The starting design is a 90-residue minibinder that lays its fourth strand along a strand of its target, an acylphosphatase-like domain-containing protein from Neoptera, and rests its second helix on the adjoining surface. All structures and binding outcomes here are computed, and none has been measured.

Target sequence: MGVRELQLTSPLVSVEFEVFGYFEGAYFKRYCKEECNKLGVGGWVKTSARGTIIGKLEGPRTRVDQMISWLSYCGSPGSQIDQCRLYNHEYLRRPEFRSFSIRF

Starting binder sequence: MSDLDLLELFKSLGIKNIPPEDYEFLYRLQKLLEAGDAIAAAEKGDNYFVAFRPRDGRYVLIKYDKKKNEITIKPRASEEEVAEILALAQ

Predicted complex (target, then binder):
Amino acid sequence: MGVRELQLTSPLVSVEFEVFGYFEGAYFKRYCKEECNKLGVGGWVKTSARGTIIGKLEGPRTRVDQMISWLSYCGSPGSQIDQCRLYNHEYLRRPEFRSFSIRF
Amino acid sequence: MSDLDLLELFKSLGIKNIPPEDYEFLYRLQKLLEAGDAIAAAEKGDNYFVAFRPRDGRYVLIKYDKKKNEITIKPRASEEEVAEILALAQ
């Protein structure tokens, strides 16, 4: 295992998020899951009691960073992102999630 | 100022003692915001603020709360919000 291989295997991280904005009719959670699946990011997403989108991302740091960009700036078609909060960032030794799911 | 140098901007403002966790978040923010120039940064209490020049005419504002270890990203901050950050930088 060479140095280049270690650099290609980003450290495993997790982070929790809360997204504030307008998501009615925009299928935000469905698009979020689709994006995570495309990137190989595990975790979960749900609508909170106050109507925000909350969840957890787990995966290689570079892939999680791409999801953070999506959650904070892009979002689903028709959605409007007012702000994105990130918290409880951690480095993990092994994954806790095999896939990304929508919780209810 | 280079759009890639968020960490260097913090250091130029005298924010030199950046804990490893804060450095990791700053590194991720650098990757997240790769397409914009940082125009202002400030520190107030336990909060760091950075404003970026927007691609679509709106500012991106990032607040890092060191005490809570929490990052807030506003992709469409107002000119008034950015002006508040600029005032703090003085």

Binder Ile71 and Ile73 form backbone hydrogen bonds with target Leu86 and Cys84, while binder Arg28 and Arg76 form salt bridges with target Asp65 and Asp82. Each step makes several substitutions in the parent, the best design so far, so individual effects can only be inferred. Substituted residues are always the binder's, and the partners they contact are always the target's.

Step 1 changes arginine 28 to histidine, isoleucine 73 to valine and proline 75 to alanine. Arg28 pairs with Asp65, Ile73 meets Ser72, and Pro75 rests against Tyr73 and Ile81. The set is predicted to be neutral for binding. His28 hydrogen-bonds to Asp65 and His89, Val73 keeps the strand pairing, and Ala75 adds a backbone bond to Asp82, perhaps offsetting the lost salt bridge. The parent is retained.

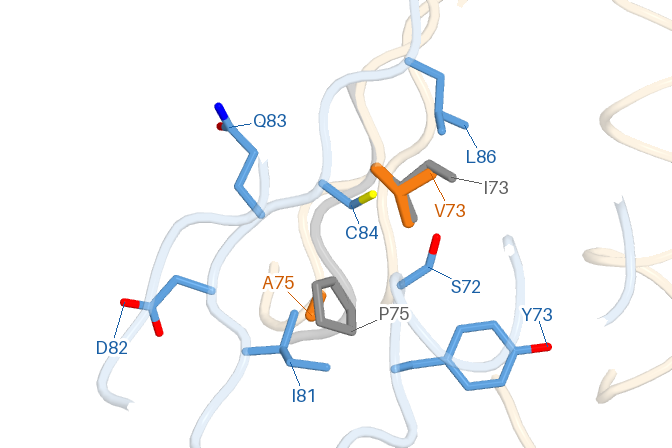
Isoleucine 73 to valine and proline 75 to alanine near target Ser72 and Asp82, with old side chains gray, new ones orange and target residues blue. The close-ups each come from a single predicted structure, whose polar contacts are dashed; a bond that most other predictions lack is treated as absent in the text.

Step 2 changes phenylalanine 25 to valine, arginine 28 to histidine and isoleucine 71 to leucine, at positions contacting His89, Asp65 and Leu86, respectively. The modelled binder engages the target about as tightly as the parent, which stays. Val25 loses its contact and His28 only grazes Arg61 and Asp65, but Leu71 adds packing against Leu86 that may compensate.

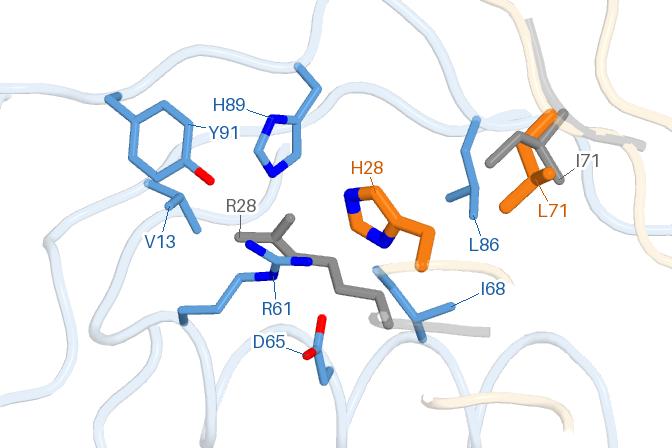
Arginine 28 to histidine and isoleucine 71 to leucine near target Asp65 and Leu86.

Step 3 changes glutamate 24 to leucine, asparagine 69 to isoleucine and proline 75 to histidine. Glu24 brushes Tyr91, Asn69 skims the target strand, and Pro75 contacts Tyr73 and Ile81. The predicted hold on the target loosens. His75 hydrogen-bonds to the backbones of Ser72 and Asp82, but binder Ile73 loses its packing against Ser72, suggesting that the larger ring disturbs the neighboring fit.

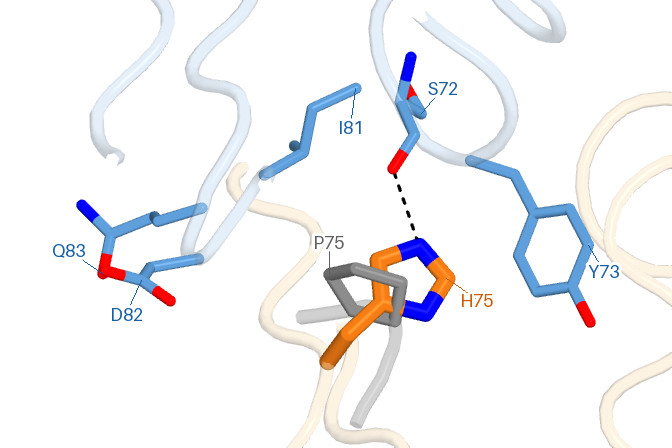
Proline 75 to histidine near target Ser72, Tyr73 and Asp82.

Step 4 changes phenylalanine 25 to aspartate, isoleucine 73 to phenylalanine and proline 75 to asparagine, replacing residues that lie against His89, Ser72 and Tyr73. The combination is predicted to be strongly unfavorable for binding. No reliable complex emerges. A charge at a nonpolar contact and added bulk on the paired strand are both plausible causes.

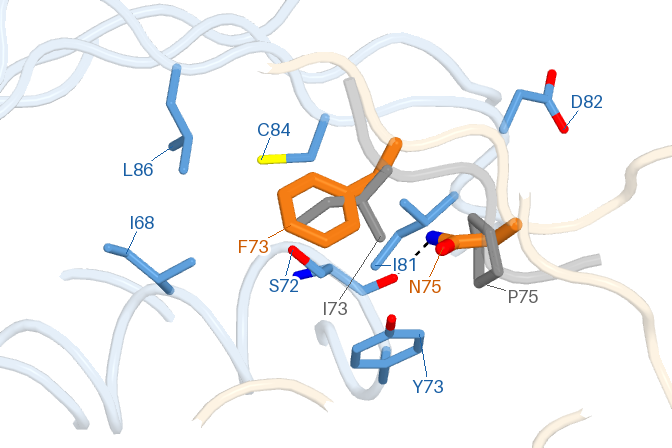
Isoleucine 73 to phenylalanine and proline 75 to asparagine near target Ser72 and Tyr73.

Step 5 changes arginine 28 to glutamine, glutamate 70 to glutamine and threonine 72 to serine. The original residues meet Asp65, Arg85 and Gln83. This binder is expected to engage the target far less tightly than the parent does. Its placement is uncertain, possibly because two charges complementary to the target disappear together.

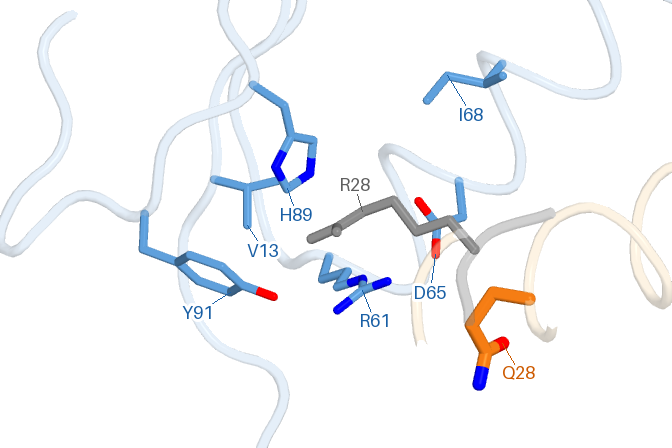
Arginine 28 to glutamine near target Arg61 and Asp65.

Step 6 changes arginine 55 to methionine, isoleucine 71 to phenylalanine, lysine 74 to arginine and arginine 76 to asparagine. Arg55 has no stable partner, while the others contact Leu86, Gln83 and Asp82. The computed hold weakens. Phe71 packs against Leu86 and Arg74 stays on Gln83, but Asn76 forms no salt bridge. That loss, or the bulk of Phe71, may outweigh the new packing.

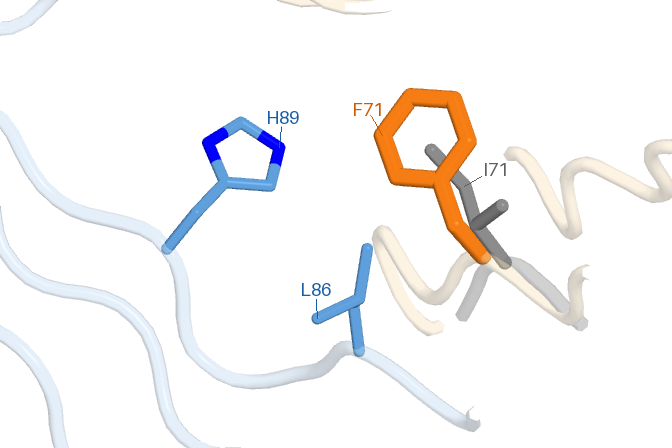
Isoleucine 71 to phenylalanine near target Leu86 and His89.

Step 7 changes phenylalanine 25 to glutamine, leucine 32 to glutamate, asparagine 69 to serine and arginine 76 to methionine. Phe25 contacts His89 and Arg76 pairs with Asp82, while Leu32 lightly touches Asp65 and Asn69 the target strand. These substitutions are predicted to be highly unfavorable. The binder finds no dependable position; Glu32 may repel Asp65, and Gln25 offers less nonpolar surface.

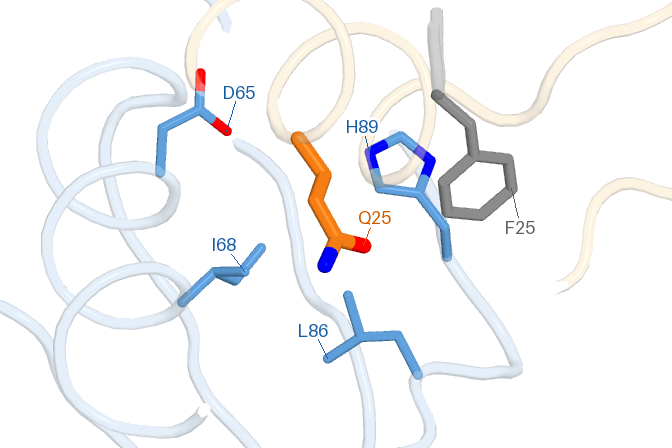
Phenylalanine 25 to glutamine, overlaid on the parent's pose, near target Ile68 and His89.

Step 8 changes glutamate 24 to serine, leucine 32 to asparagine, glutamate 70 to aspartate and arginine 76 to tyrosine. The first two make marginal contacts, Glu70 lies against Arg85, and Arg76 pairs with Asp82. The modelled binder engages the target about as tightly as the parent and is not carried forward. Asp70 forms a salt bridge with Arg85, and Tyr76 packs against Tyr73 and hydrogen-bonds to its backbone. The bridge to Asp82 thus appears replaceable.

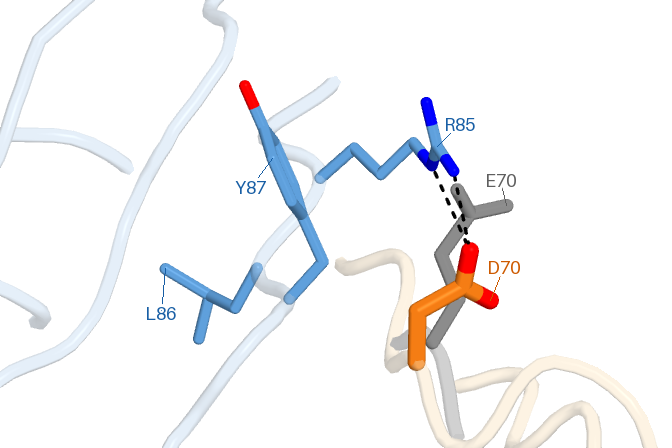
Glutamate 70 to aspartate near target Arg85 and Tyr87.

Step 9 changes glutamate 24 to leucine, leucine 32 to tyrosine, isoleucine 73 to leucine and arginine 76 to phenylalanine. Glu24 and Leu32 scarcely reach the target, whereas Ile73 meets Ser72 and Arg76 meets Asp82. The predicted hold loosens sharply. With no trustworthy complex to inspect, poor fit of Tyr32 or Leu73 in the binder is only a conjecture.

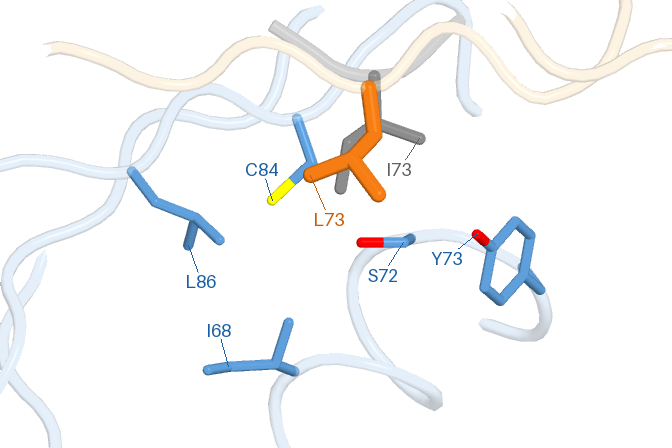
Isoleucine 73 to leucine near target Ser72, Cys84 and Leu86.

Step 10 changes glutamate 24 to valine, isoleucine 73 to asparagine and lysine 74 to serine, beside target Tyr91, Ser72 and Gln83. The set is computed to be unfavorable for binding. Asn73 hydrogen-bonds to Ser72, but Ser74 hardly reaches Gln83 and the binder shifts. A new polar bond seemingly fails to make up for the altered packing along the strand.

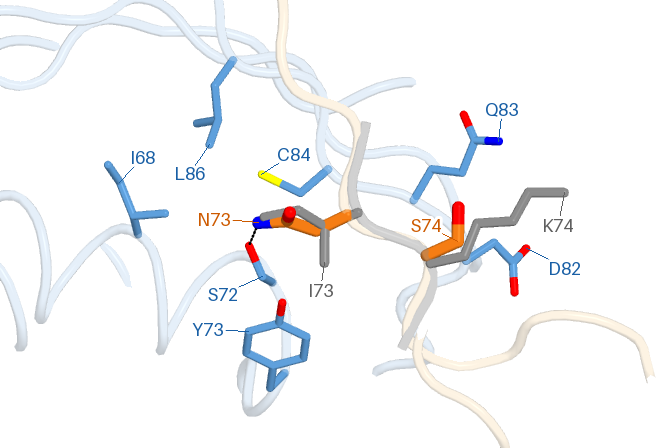
Isoleucine 73 to asparagine and lysine 74 to serine near target Ser72 and Gln83.

Step 11 changes glutamate 70 to arginine, isoleucine 73 to glutamate and proline 75 to phenylalanine, where the parent touches Arg85, Ser72 and Tyr73. Predicted engagement is far weaker than the parent's. No convincing arrangement results. Arg70 could repel Arg85, Glu73 could bury a charge, and Phe75 could crowd Tyr73.

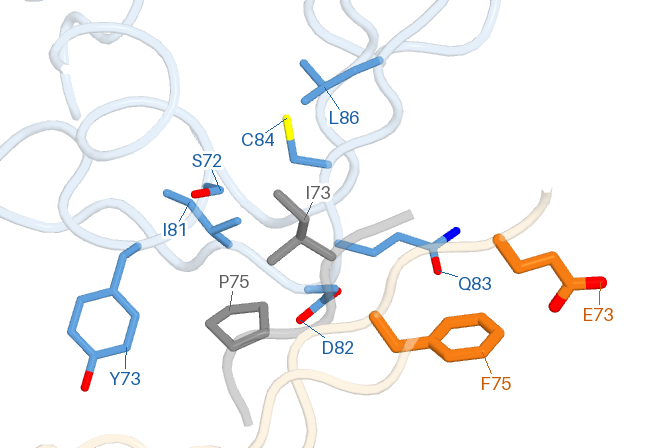
Isoleucine 73 to glutamate and proline 75 to phenylalanine, overlaid on the parent's pose, near target Ser72 and Tyr73.

Step 12 changes glutamate 24 to serine, arginine 28 to tyrosine, aspartate 56 to serine and isoleucine 73 to leucine. Glu24 and Asp56 graze Tyr91 and Tyr73, Arg28 pairs with Asp65, and Ile73 meets Ser72. The modelled hold loosens greatly. Tyr28 lies against Asp65 and Ile68, and Leu73 reaches Leu86. The extra packing may not repay the loss of a salt bridge and of a strand-favoring, beta-branched side chain.

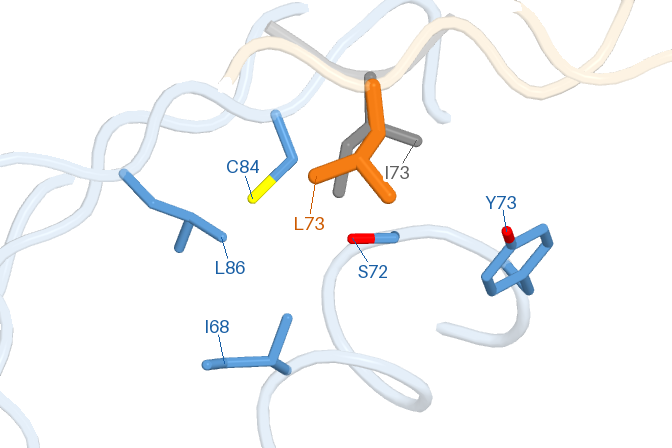
Isoleucine 73 to leucine near target Ile68, Ser72 and Leu86.

Step 13 changes glutamate 21 to asparagine, tyrosine 48 to valine and aspartate 56 to asparagine. Only Asp56 touches the target, lightly, at Tyr73. The set is predicted to be favorable for binding, and this variant becomes the parent. Asn56 hydrogen-bonds to Tyr73, Asn21 brushes Tyr91, and binder Glu70 gains packing against Tyr87, while Val48 has no stable partner. These added peripheral contacts may account for the gain.

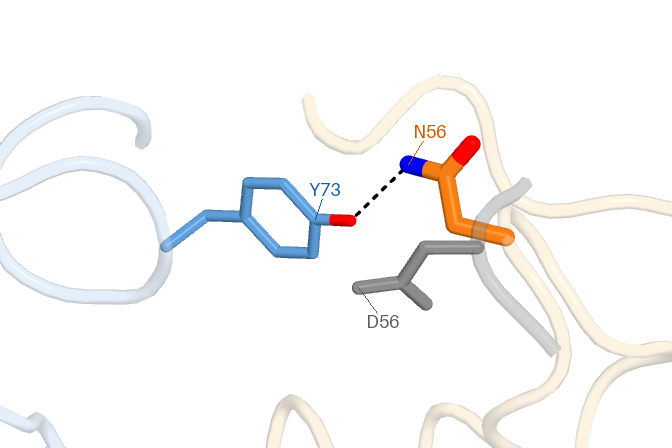
Aspartate 56 to asparagine near target Tyr73.

Step 14 changes arginine 28 to lysine, leucine 32 to phenylalanine and arginine 55 to lysine. In this parent Arg28 pairs with Asp65, Leu32 contacts Asp65 and Ser69, and Arg55 has no lasting contact. The binder is expected to engage the target much less tightly than the parent does. Phe32 adds contact with Gln66, but Lys28 lies against Arg61 without bridging to Asp65. Positive charge alone may therefore be insufficient, although the bulkier Phe32 could also contribute.

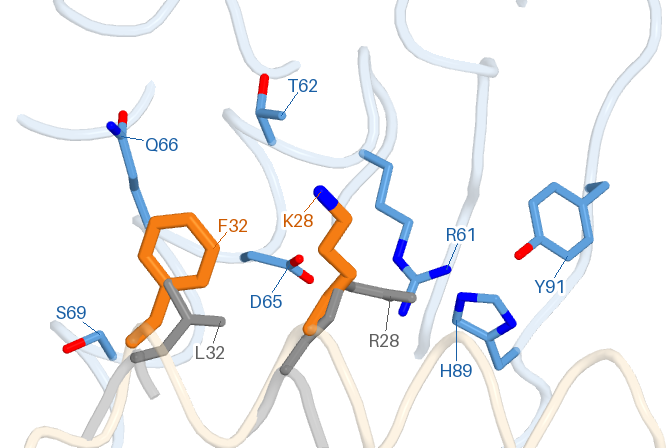
Leucine 32 to phenylalanine and arginine 28 to lysine near target Arg61, Asp65 and Gln66.

Step 15 changes phenylalanine 25 to leucine, glutamate 34 to lysine, asparagine 69 to glutamate and proline 75 to alanine. Phe25 contacts Ile68, Leu86 and His89, Glu34 has no stable partner, Asn69 skims the target strand, and Pro75 meets Ser72 and Tyr73. The predicted hold tightens, and all four pass into the new parent. Leu25 retains His89, Ala75 retains Tyr73, and binder Ile73 gains packing against Leu86, although binder Glu70 leaves Tyr87. Smaller side chains may let the strand settle more closely.

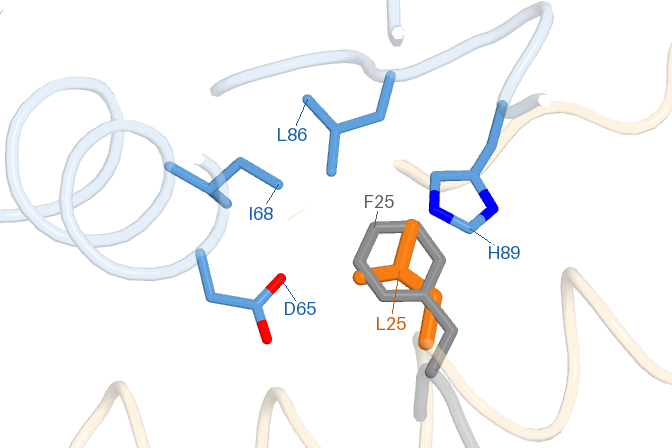
Phenylalanine 25 to leucine near target Ile68, Leu86 and His89.

Step 16 changes leucine 29 to isoleucine, isoleucine 71 to lysine and lysine 74 to isoleucine. Leu29 grazes Ile68, Ile71 pairs with Leu86, and Lys74 lies along Gln83. The combination is computed to be strongly unfavorable. The binder cannot be placed reliably, perhaps because Lys71 brings a charge beside nonpolar Leu86.

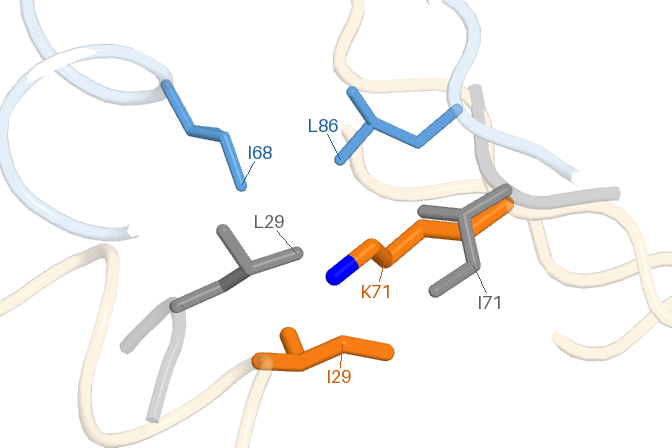
Isoleucine 71 to lysine and leucine 29 to isoleucine near target Ile68 and Leu86.

Step 17 changes aspartate 22 to tyrosine, arginine 28 to leucine and alanine 75 to phenylalanine. Asp22 brushes His89, Arg28 pairs with Asp65, and Ala75 rests against Tyr73. Predicted engagement falls far below the parent's. No well-defined complex forms, plausibly because Leu28 offers Asp65 no polar partner and Phe75 is too large for its site.

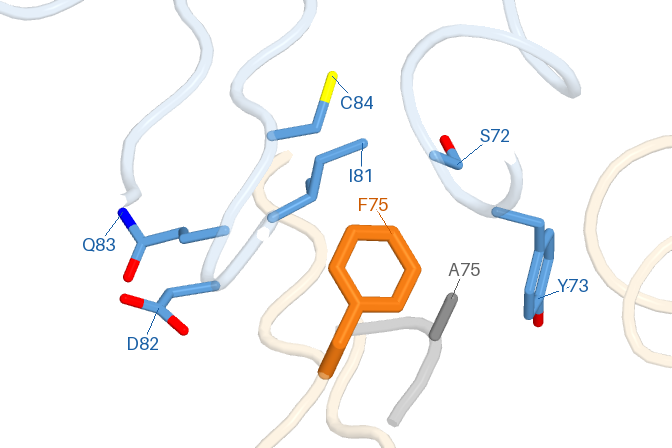
Alanine 75 to phenylalanine near target Tyr73 and Ile81.

The best design comes from step 15 and also carries the substitutions of step 13. It has a confidently modelled interface and is predicted to bind far better than the starting design.

Final binder sequence: MSDLDLLELFKSLGIKNIPPNDYELLYRLQKLLKAGDAIAAAEKGDNVFVAFRPRNGRYVLIKYDKKKEEITIKARASEEEVAEILALAQ

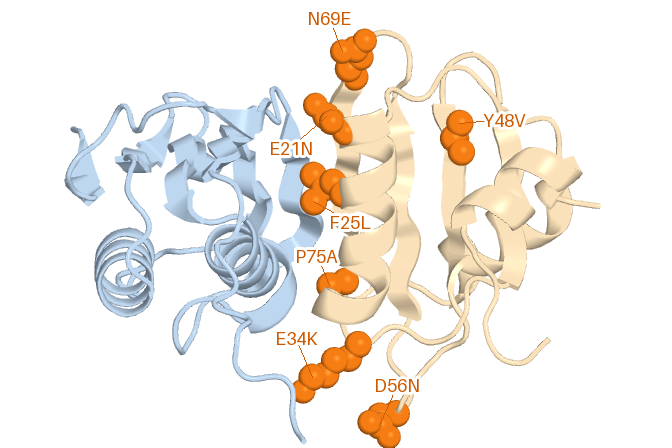
The final complex, with the target pale blue, the binder pale orange and side chains that differ from the start as orange spheres.

Against this target, the predictions favor a binder strand whose positions 71 and 73 pair with Leu86 and Cys84 and carry aliphatic side chains: isoleucine or leucine at 71, and isoleucine or valine at 73. An acidic residue at binder position 70 complements Arg85, while binder Thr72 and Lys74 pack against Gln83. Position 75 suits a compact residue such as alanine against target Tyr73. On the binder helix, the predictions favor a nonpolar residue at 25 against His89 and arginine at 28 for Asp65, with histidine tolerated. Asparagines at binder positions 21 and 56 may help near the target's tyrosines.

The predictions disfavor binders with polar residues at 25, 71 or 73, leucine at 73, large rings at 32, 71, 73 or 75, no acid at 70, or glutamine, lysine, leucine or tyrosine at 28. Because every substitution is tested alongside others, these preferences remain inferences, and added contacts alone do not ensure better predicted binding.